# Nanobody design against phosphocarrier protein HPr

The target is phosphocarrier protein HPr from Chloroflexia.

Target sequence: MTEATLTITNAVGLHARPAAMFYKKTREFKSKITIQNLSREGGKELPVSPFNLLQMGVLQGHQVRLRADGDDEQAAIEALTQMVADNFGEE

Starting nanobody (both chains are numbered sequentially, without an antibody scheme): QVQLVESGGGLVQPGGRLRLSCAASGFTFGVLLAQWYRQSPGTERELVAAIITDLDVADYGDSVKGRFTISRDNAKTTVYLEMNSLKPEDTATYYCSANDDYGEYWGRGTQVTVSS

The two are predicted to dock like this:
């Protein structure tokens, strides 16, 4: 199992296009991937899905914990970390 | 000009079925998210279902999972919500929402009433 803690820096957070891109990226990997909003008290670790991402309320400046468990877990975490670092291709 | 128009709401008995439609004009339901929300008087708006339209991948709130299905047509001009085994607690105004590269769009809503 590989995990990372990321700060979401894009202006809209994990909504709309960023949420769709994030989910689509997880589909490229076989690992089971979960996400938890650490900036919200009582936030739960949930599977990455379109519904869960929209419901988590992940805003700019929030920290999330990603976990991946599978043969490609390190590649999955690295790819998602890079996507967040690139602000989902936004400036 | 982008517009979303919902239709297919109405009055049904418990256990009934309805199909809601959300027709888009001015764009197709591109690569982004399309969504159905609902709101009853005195409550907050609740996300019911979401679909990533270019992948045709959907997910649902726990209260409707197994009873509702979100889908879209091949031309990506219409998103649907098939509602089965309807319950009185499903009574609400249902809103369609979509996001593209340029913004977020909402319909005006369609009323669904489930009662004896």
């Amino acid at each position: 199992m590989t995990e990372a803690t990321l700060t979401i820096t894009n202006a809209v957070g994990l909504h709309a296009r960023p949420a769709a891109m994030f989910y689509k990226k997880t589909r490229e990997f076989k690992s089971k991937i979960t996400i938890q909003n650490l900036s919200r008290e009582g936030g739960k670790e949930l599977p990455v899905s379109p519904f869960n991402l929209l419901q988590m309320g992940v805003l700019q400046g929030h920290q999330v914990r990603l976990r991946a468990d599978g043969d490609d877990e390190q590649a999955a975490i690295e790819a998602l970390t890079q996507m967040v670092a690139d602000n989902f291709g936004e400036e | 000009q982008v517009q979303l128009v919902e239709s297919g709401g109405g009055l049904v008995q418990p256990g009934g079925r309805l199909r809601l439609s959300c027709a888009a004009s001015g764009f197709t339901f591109g690569v982004l998210l399309a969504q159905w929300y609902r709101q009853s008087p005195g409550t907050e708006r609740e996300l019911v279902a979401a679909i990533i339209t270019d992948l045709d991948v959907a997910d649902y709130g726990d209260s409707v999972k197994g009873r509702f299905t979100i889908s879209r047509d091949n031309a990506k001009t219409t998103v649907y919500l098939e509602m089965n085994s309807l319950k009185p607690e499903d009574t609400a105004t249902y809103y369609c929402s979509a996001n593209d590269d340029y913004g977020e769009y909402w319909g005006r809503g369609t009323q669904v009433t489930v009662s004896s």

All structures here, and all verdicts on whether a mutation strengthens, weakens or maintains binding, come from computation rather than measurement.

## CDR1 and CDR2 against the target's helices

Trial 1 combines L33V and L55R, and predicted affinity falls below the reference, the best design so far (here the starting nanobody). Binder Leu33, in CDR1, rests on target Ala16, Ala20 and Leu54, while binder Leu55, in CDR2, grazes target Lys24 and Arg27. The variant has no reliable pose. Valine may leave the hydrophobic patch underfilled, or arginine may be repelled by its positive neighbours.

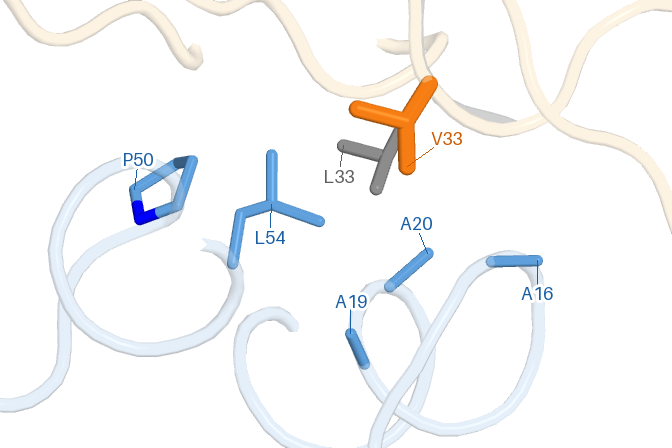
L33V, with the old side chain in gray, the new one in orange, and target Ala16, Ala19, Ala20, Pro50 and Leu54 in blue. Dashes in these pictures mark polar contacts in a single prediction; a bond that most other predictions lack is treated as absent in the text.

In trial 2, L33A with N99R gives a predicted loss. Alanine removes most of the side chain covering that same patch. In CDR3, Asn99 lies against target Ala16, so arginine would bring bulk and positive charge near target Arg17. Either could matter, but the model cannot place this variant with confidence.

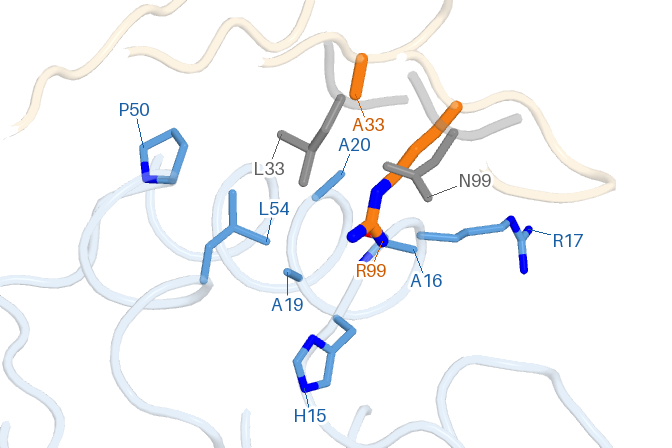
L33A and N99R laid onto the earlier pose, around target Ala16, Arg17, Ala20 and Leu54.

Trial 3 pairs L55F with A58G in CDR2 and leaves predicted affinity about level, so neither is kept. Phenylalanine settles against target Tyr23 and Lys24, more contact than leucine made, and position 58 has no lasting contact either way. However, binder Val31 loses its backbone hydrogen bond to target Lys24 and binder Val57 leaves target Tyr23, which may offset the added packing.

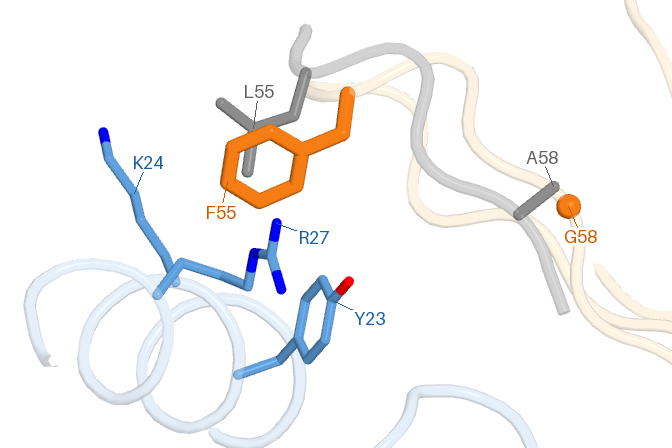
L55F and A58G with target Tyr23, Lys24 and Arg27.

I52E and L55P, in trial 4, are expected to hurt. Binder Ile52 nestles among target Ala20, Tyr23, Lys24 and Pro50, a largely nonpolar site where burying a carboxylate would be costly. Proline at 55 could also distort CDR2. No dependable pose emerges to distinguish these explanations.

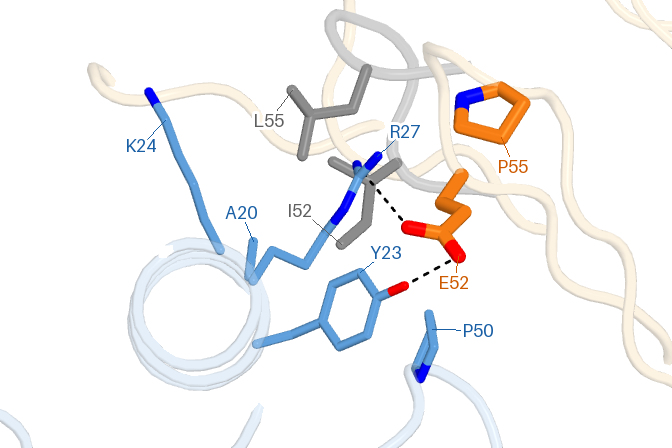
I52E and L55P with target Ala20, Tyr23, Lys24, Arg27 and Pro50.

## Contacts with target Arg17, Lys24 and Ser49

Trial 5 introduces D54G and D101R, for a predicted loss. In the reference, binder Asp54 forms a salt bridge with target Lys24, and binder Asp101 forms another with target Arg17. The mutations delete one charge and reverse the other, a plausible reason why the binding mode becomes uncertain.

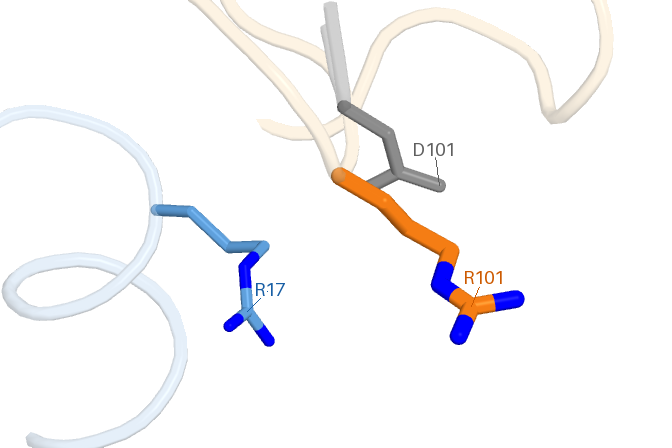
D101R beside target Arg17.

With L32Q and D59N in trial 6, predicted affinity again falls. Binder Leu32 leans on target Arg17, and binder Asp59 hydrogen-bonds to target Ser49 while touching Phe51. Glutamine makes the first position polar and asparagine neutralizes the second. Lacking a trustworthy pose, the loss cannot be traced to either.

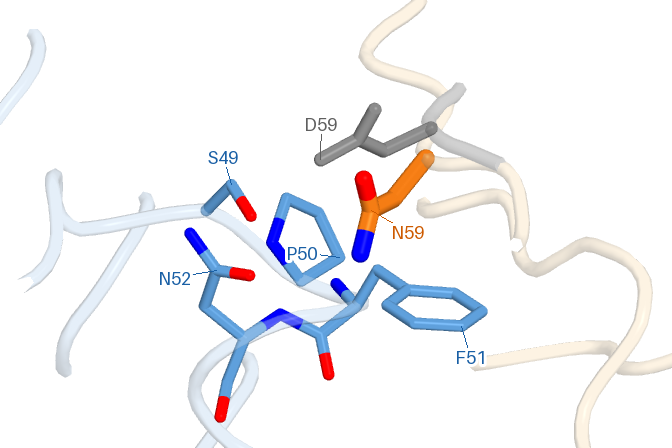
D59N laid onto the earlier pose, near target Ser49, Pro50, Phe51 and Asn52.

## CDR2 and neighbouring loops around target Ala20 and Tyr23

Trial 7 makes I52V and N99S, and the predicted gain is large. Binder Val52 keeps target Tyr23, Lys24 and Pro50 but releases Ala20, while binder Ser99 touches target Ala16 as asparagine did. Binder Ala50 now reaches target Pro50, although the Val31 hydrogen bond is lost. The smaller side chains may let the surfaces seat better, but their contributions cannot be separated. Both mutations enter the reference.

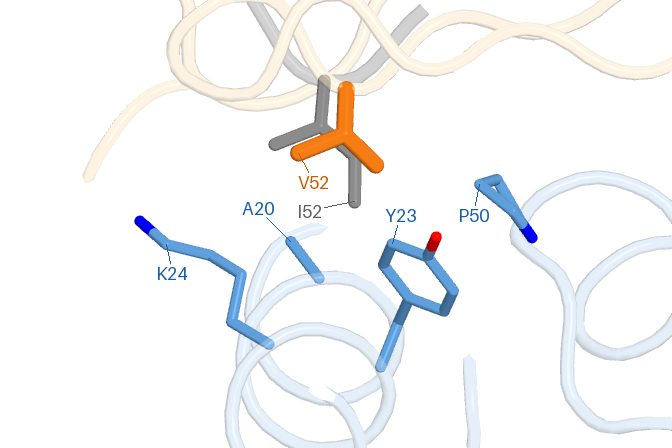
I52V among target Ala20, Tyr23, Lys24 and Pro50.

Trial 8, V52L with D59T, is predicted to make little difference, and the reference stands. Binder Leu52 trades target Pro50 for Ala20. Binder Thr59 hydrogen-bonds to the backbone of target Phe51, replacing aspartate's bond to Ser49 and its packing on Phe51. Elsewhere, binder Leu32 gains target Ala20 and binder Leu55 loses the contact it has in the reference with target Tyr23. These exchanges appear to balance, suggesting some latitude at both mutated positions.

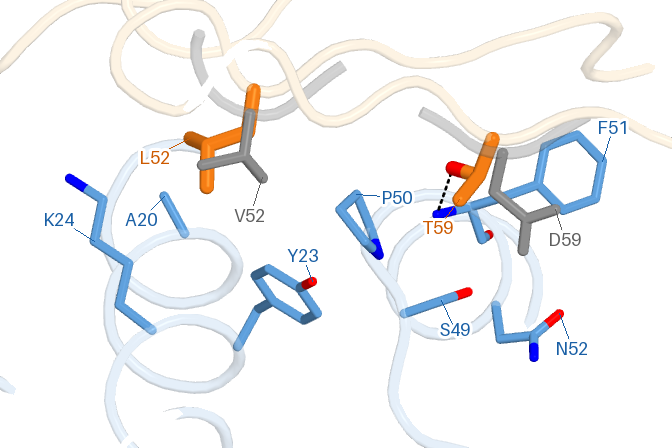
V52L and D59T with target Ala20, Tyr23, Lys24, Ser49, Pro50 and Phe51.

D54E and D56P bring a predicted loss in trial 9. Glutamate preserves the salt bridge to target Lys24, position 56 makes no persistent contact before or after, and binder Leu55 even gains target Arg27. The contacts do not explain the result, though the longer acid or the rigid proline might strain CDR2.

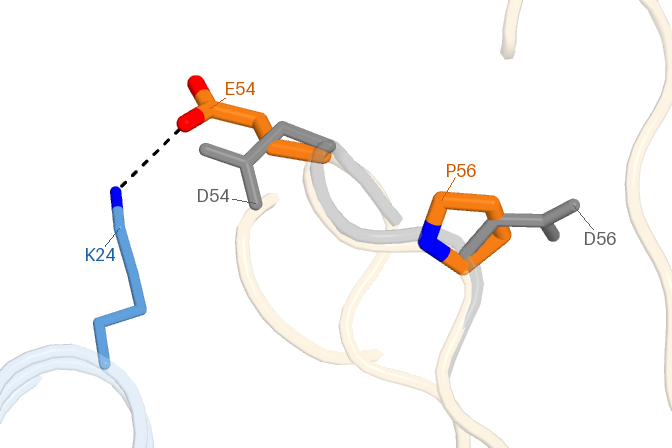
D54E and D56P near target Lys24.

In trial 10, L55F returns alongside Y102R, and the pair is expected to hurt. Binder Leu55 lies on target Tyr23 and Lys24, whereas phenylalanine here lies on Lys24 and Arg27. Position 102 in CDR3 stays clear of the target with either residue. Leaving Tyr23 could be the cost, as could adding positive charge to a binder facing a basic surface.

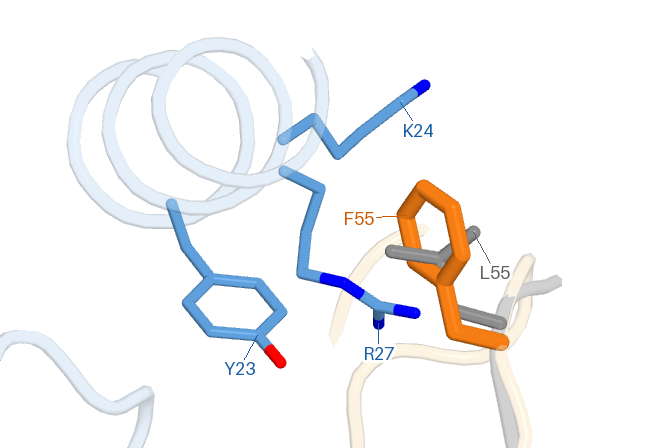
L55F beside target Tyr23, Lys24 and Arg27.

Predicted affinity rises in trial 11, with L32I and A58G. Binder Ile32 only brushes target Ala20, where leucine rested on Arg17, and position 58 still has no stable contact. Nearby, binder Asp59 gains a hydrogen bond to the backbone of target Phe51. Glycine may free its neighbour to make that bond, although A58G did not bring it in trial 3. Both mutations are carried forward.

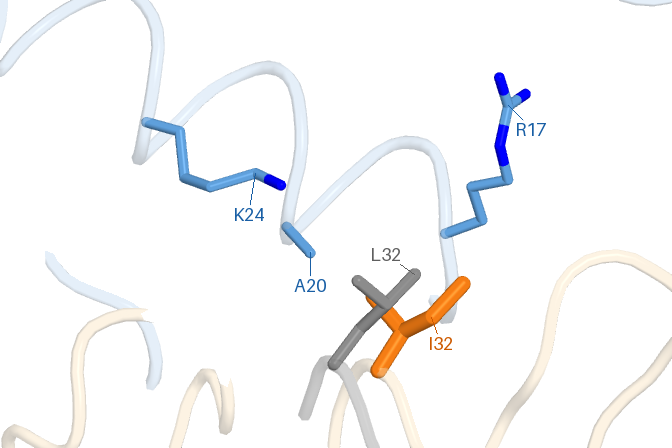
L32I with target Arg17, Ala20 and Lys24.

## CDR3 at target His15 to Arg17, with CDR1 and CDR2 contacts

Trial 12 applies D101G and E104R, and predicted affinity falls sharply. Binder Asp101 packs and forms a salt bridge with target Arg17, but glycine merely skims Ala16 and Arg17. Binder Glu104 lies against target His15 and hydrogen-bonds to it, and arginine retains neither interaction. Binder Val52 also slips off target Lys24. This part of the target appears to need acidic partners.

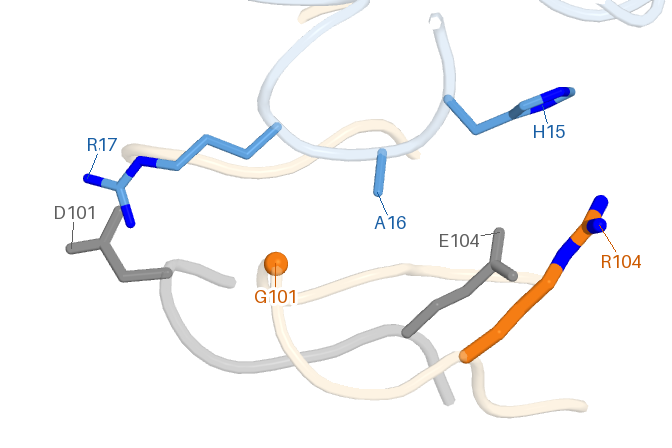
D101G and E104R with target His15, Ala16 and Arg17.

L33H with S99F, trial 13, also produces a large predicted loss. Binder Leu33 covers target Ala16 and Leu54, while the more polar histidine hardly reaches Ala16. Binder Phe99 still touches target Ala16, but binder Glu104 leaves target His15 and binder Asp59 loses its bond to the Phe51 backbone. New packing of binder Ala50 on target Phe51 and Asp59 on Ser49 does not compensate. The rings may be too bulky for a snug fit.

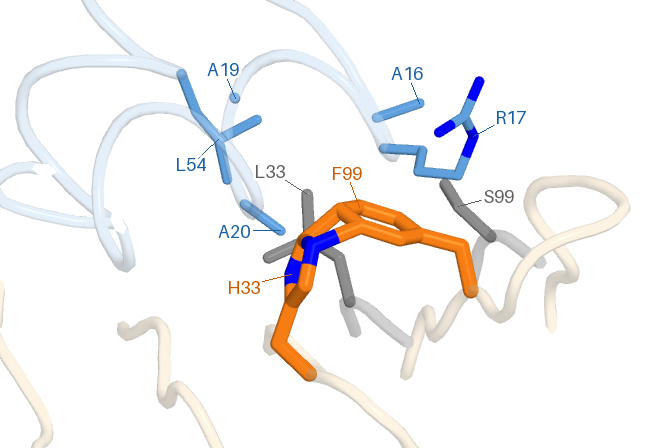
L33H and S99F near target Ala16, Arg17, Ala19, Ala20 and Leu54.

Trial 14 tests D54Q and D59M, which are expected to hurt badly. Glutamine lacks the charge for the salt bridge to target Lys24, and methionine cannot reproduce aspartate's hydrogen bonds to target Ser49 and the Phe51 backbone. The variant's pose is unresolved, consistent with CDR2 losing two polar anchors.

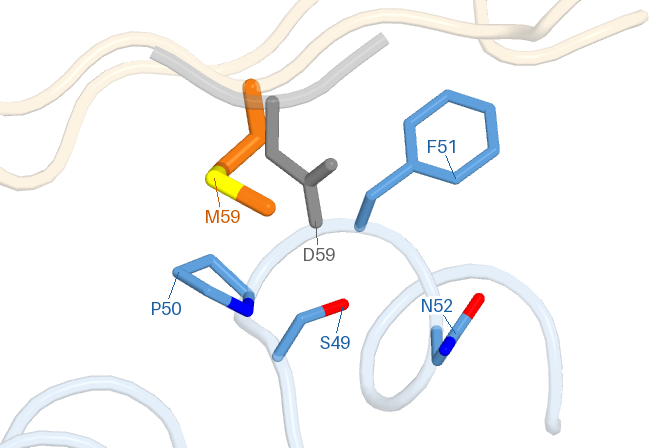
D59M beside target Ser49, Pro50, Phe51 and Asn52.

In trial 15, D54N and S99N lower predicted affinity steeply. Asparagine at 54 resembles aspartate in shape, yet makes only glancing contact with target Lys24, which suggests that charge matters. Restored Asn99 still meets target Ala16, but binder Asp59 loses its bond to the target Phe51 backbone and binder Glu104 stops packing on target His15. Undoing part of trial 7 may therefore share the blame.

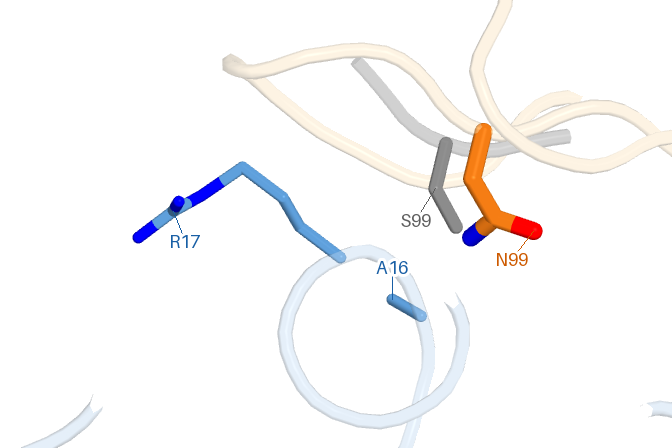
S99N beside target Ala16 and Arg17.

D100I and D101Y yield a predicted loss in trial 16. Binder Asp100 has a marginal contact with target Arg17 that isoleucine drops. Binder Tyr101 still packs on Arg17 but cannot form the salt bridge, and binder Glu104 detaches from target His15. Aromatic packing seems a poor substitute for charge pairing here.

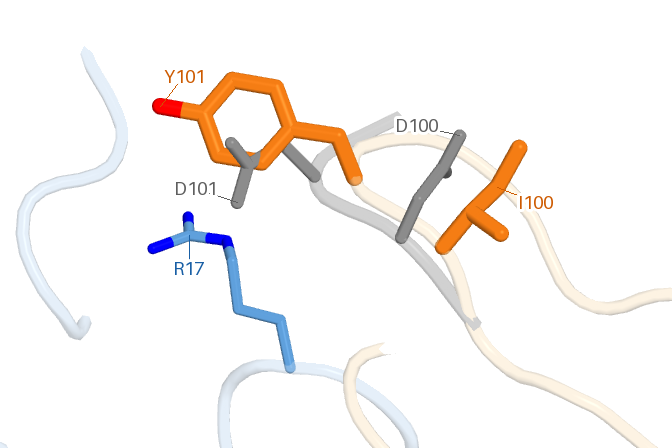
D101Y and D100I near target Arg17.

For trial 17, S99G with D101E, predicted affinity falls. Glycine loosens serine's contact with target Ala16 to a light touch on Ala16 and Arg17. Binder Glu101 keeps the salt bridge to target Arg17 but also presses against target Glu90, a like charge, and binder Glu104 loses its hydrogen bond to target His15. The longer acid may overreach, or glycine may leave CDR3 too flexible.

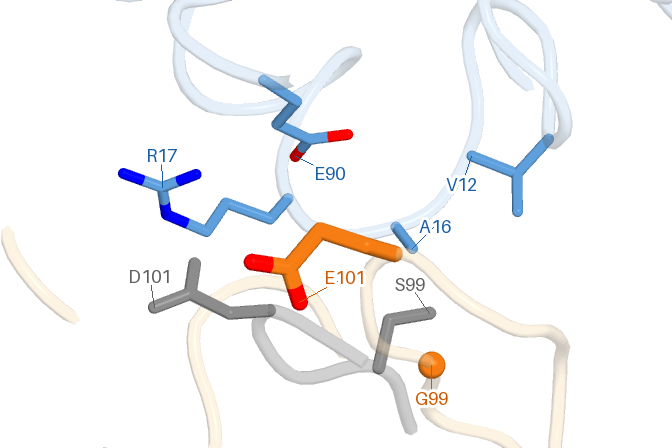
D101E and S99G, with the old binder laid onto the new pose, near target Val12, Ala16, Arg17 and Glu90.

## CDR2 along target Tyr23, Lys24 and Arg27

Trial 18 combines L55F with V57T for a predicted gain, and both are kept. Binder position 55 contacts target Tyr23, Lys24 and Arg27 before and after, while neither valine nor threonine at 57 holds a target contact. The contact pattern leaves the gain unexplained. A flat ring may cover these side chains better, but L55F appeared in neutral and losing pairs earlier, so any benefit probably depends on context or comes from Thr57.

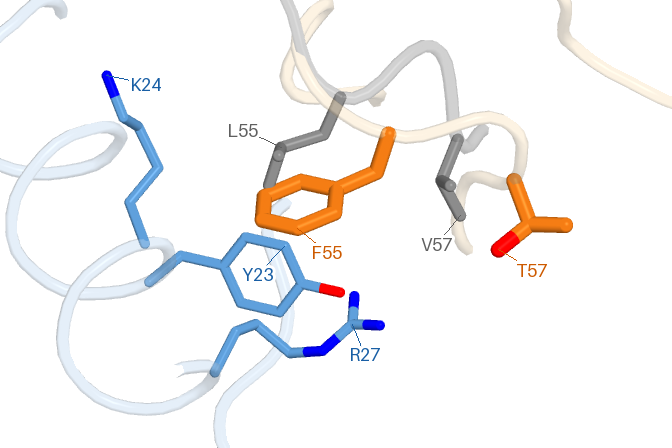
L55F and V57T with target Tyr23, Lys24 and Arg27.

## What the target wants from a binder

The best design is that of trial 18, carrying L32I, I52V, L55F, V57T, A58G and N99S. It has a confidently modelled interface and a large predicted gain over the start.

Final sequence: QVQLVESGGGLVQPGGRLRLSCAASGFTFGVILAQWYRQSPGTERELVAAIVTDFDTGDYGDSVKGRFTISRDNAKTTVYLEMNSLKPEDTATYYCSASDDYGEYWGRGTQVTVSS

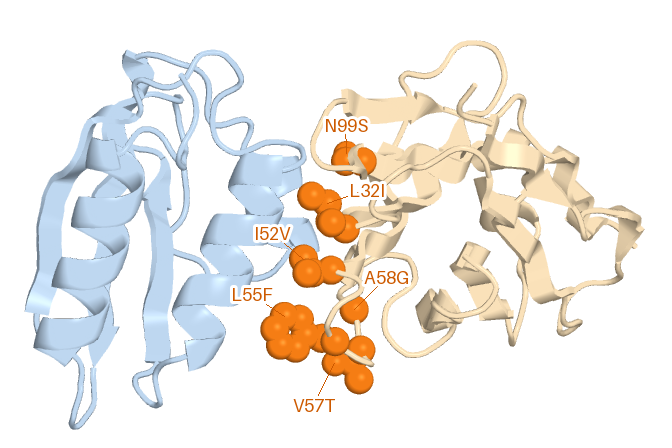
The whole final complex, with the target in pale blue, the binder in pale orange and side chains that differ from the start as orange spheres.

The predictions favor a hydrophobic centre. Binder Leu33 covers target Ala16 and Leu54, and Val52 fits among target Ala20, Tyr23, Lys24 and Pro50, where leucine also appears tolerable. Binder Gln35, Leu47 and Ala50, never mutated, together cover target Pro50, Phe51, Leu54 and Gln55. Binder Ile32 rests on target Arg17 in the final model, and Phe55 spans target Tyr23, Lys24 and Arg27.

Around that centre, they favor acids on the binder: Asp54 for target Lys24, Asp101 for target Arg17 and Glu104 for target His15. Position 59 suits a short hydrogen-bonding residue, aspartate or possibly threonine, near target Ser49 and Phe51. Position 99 does best with serine against target Ala16.

The predictions disfavor added arginines, neutralizing or lengthening Asp54 and Asp101, smaller or polar replacements for Leu33, a charge at 52, bulk or glycine at 99, and prolines at 55 or 56. Because every trial changes two residues, these preferences are inferences from pairs of mutations.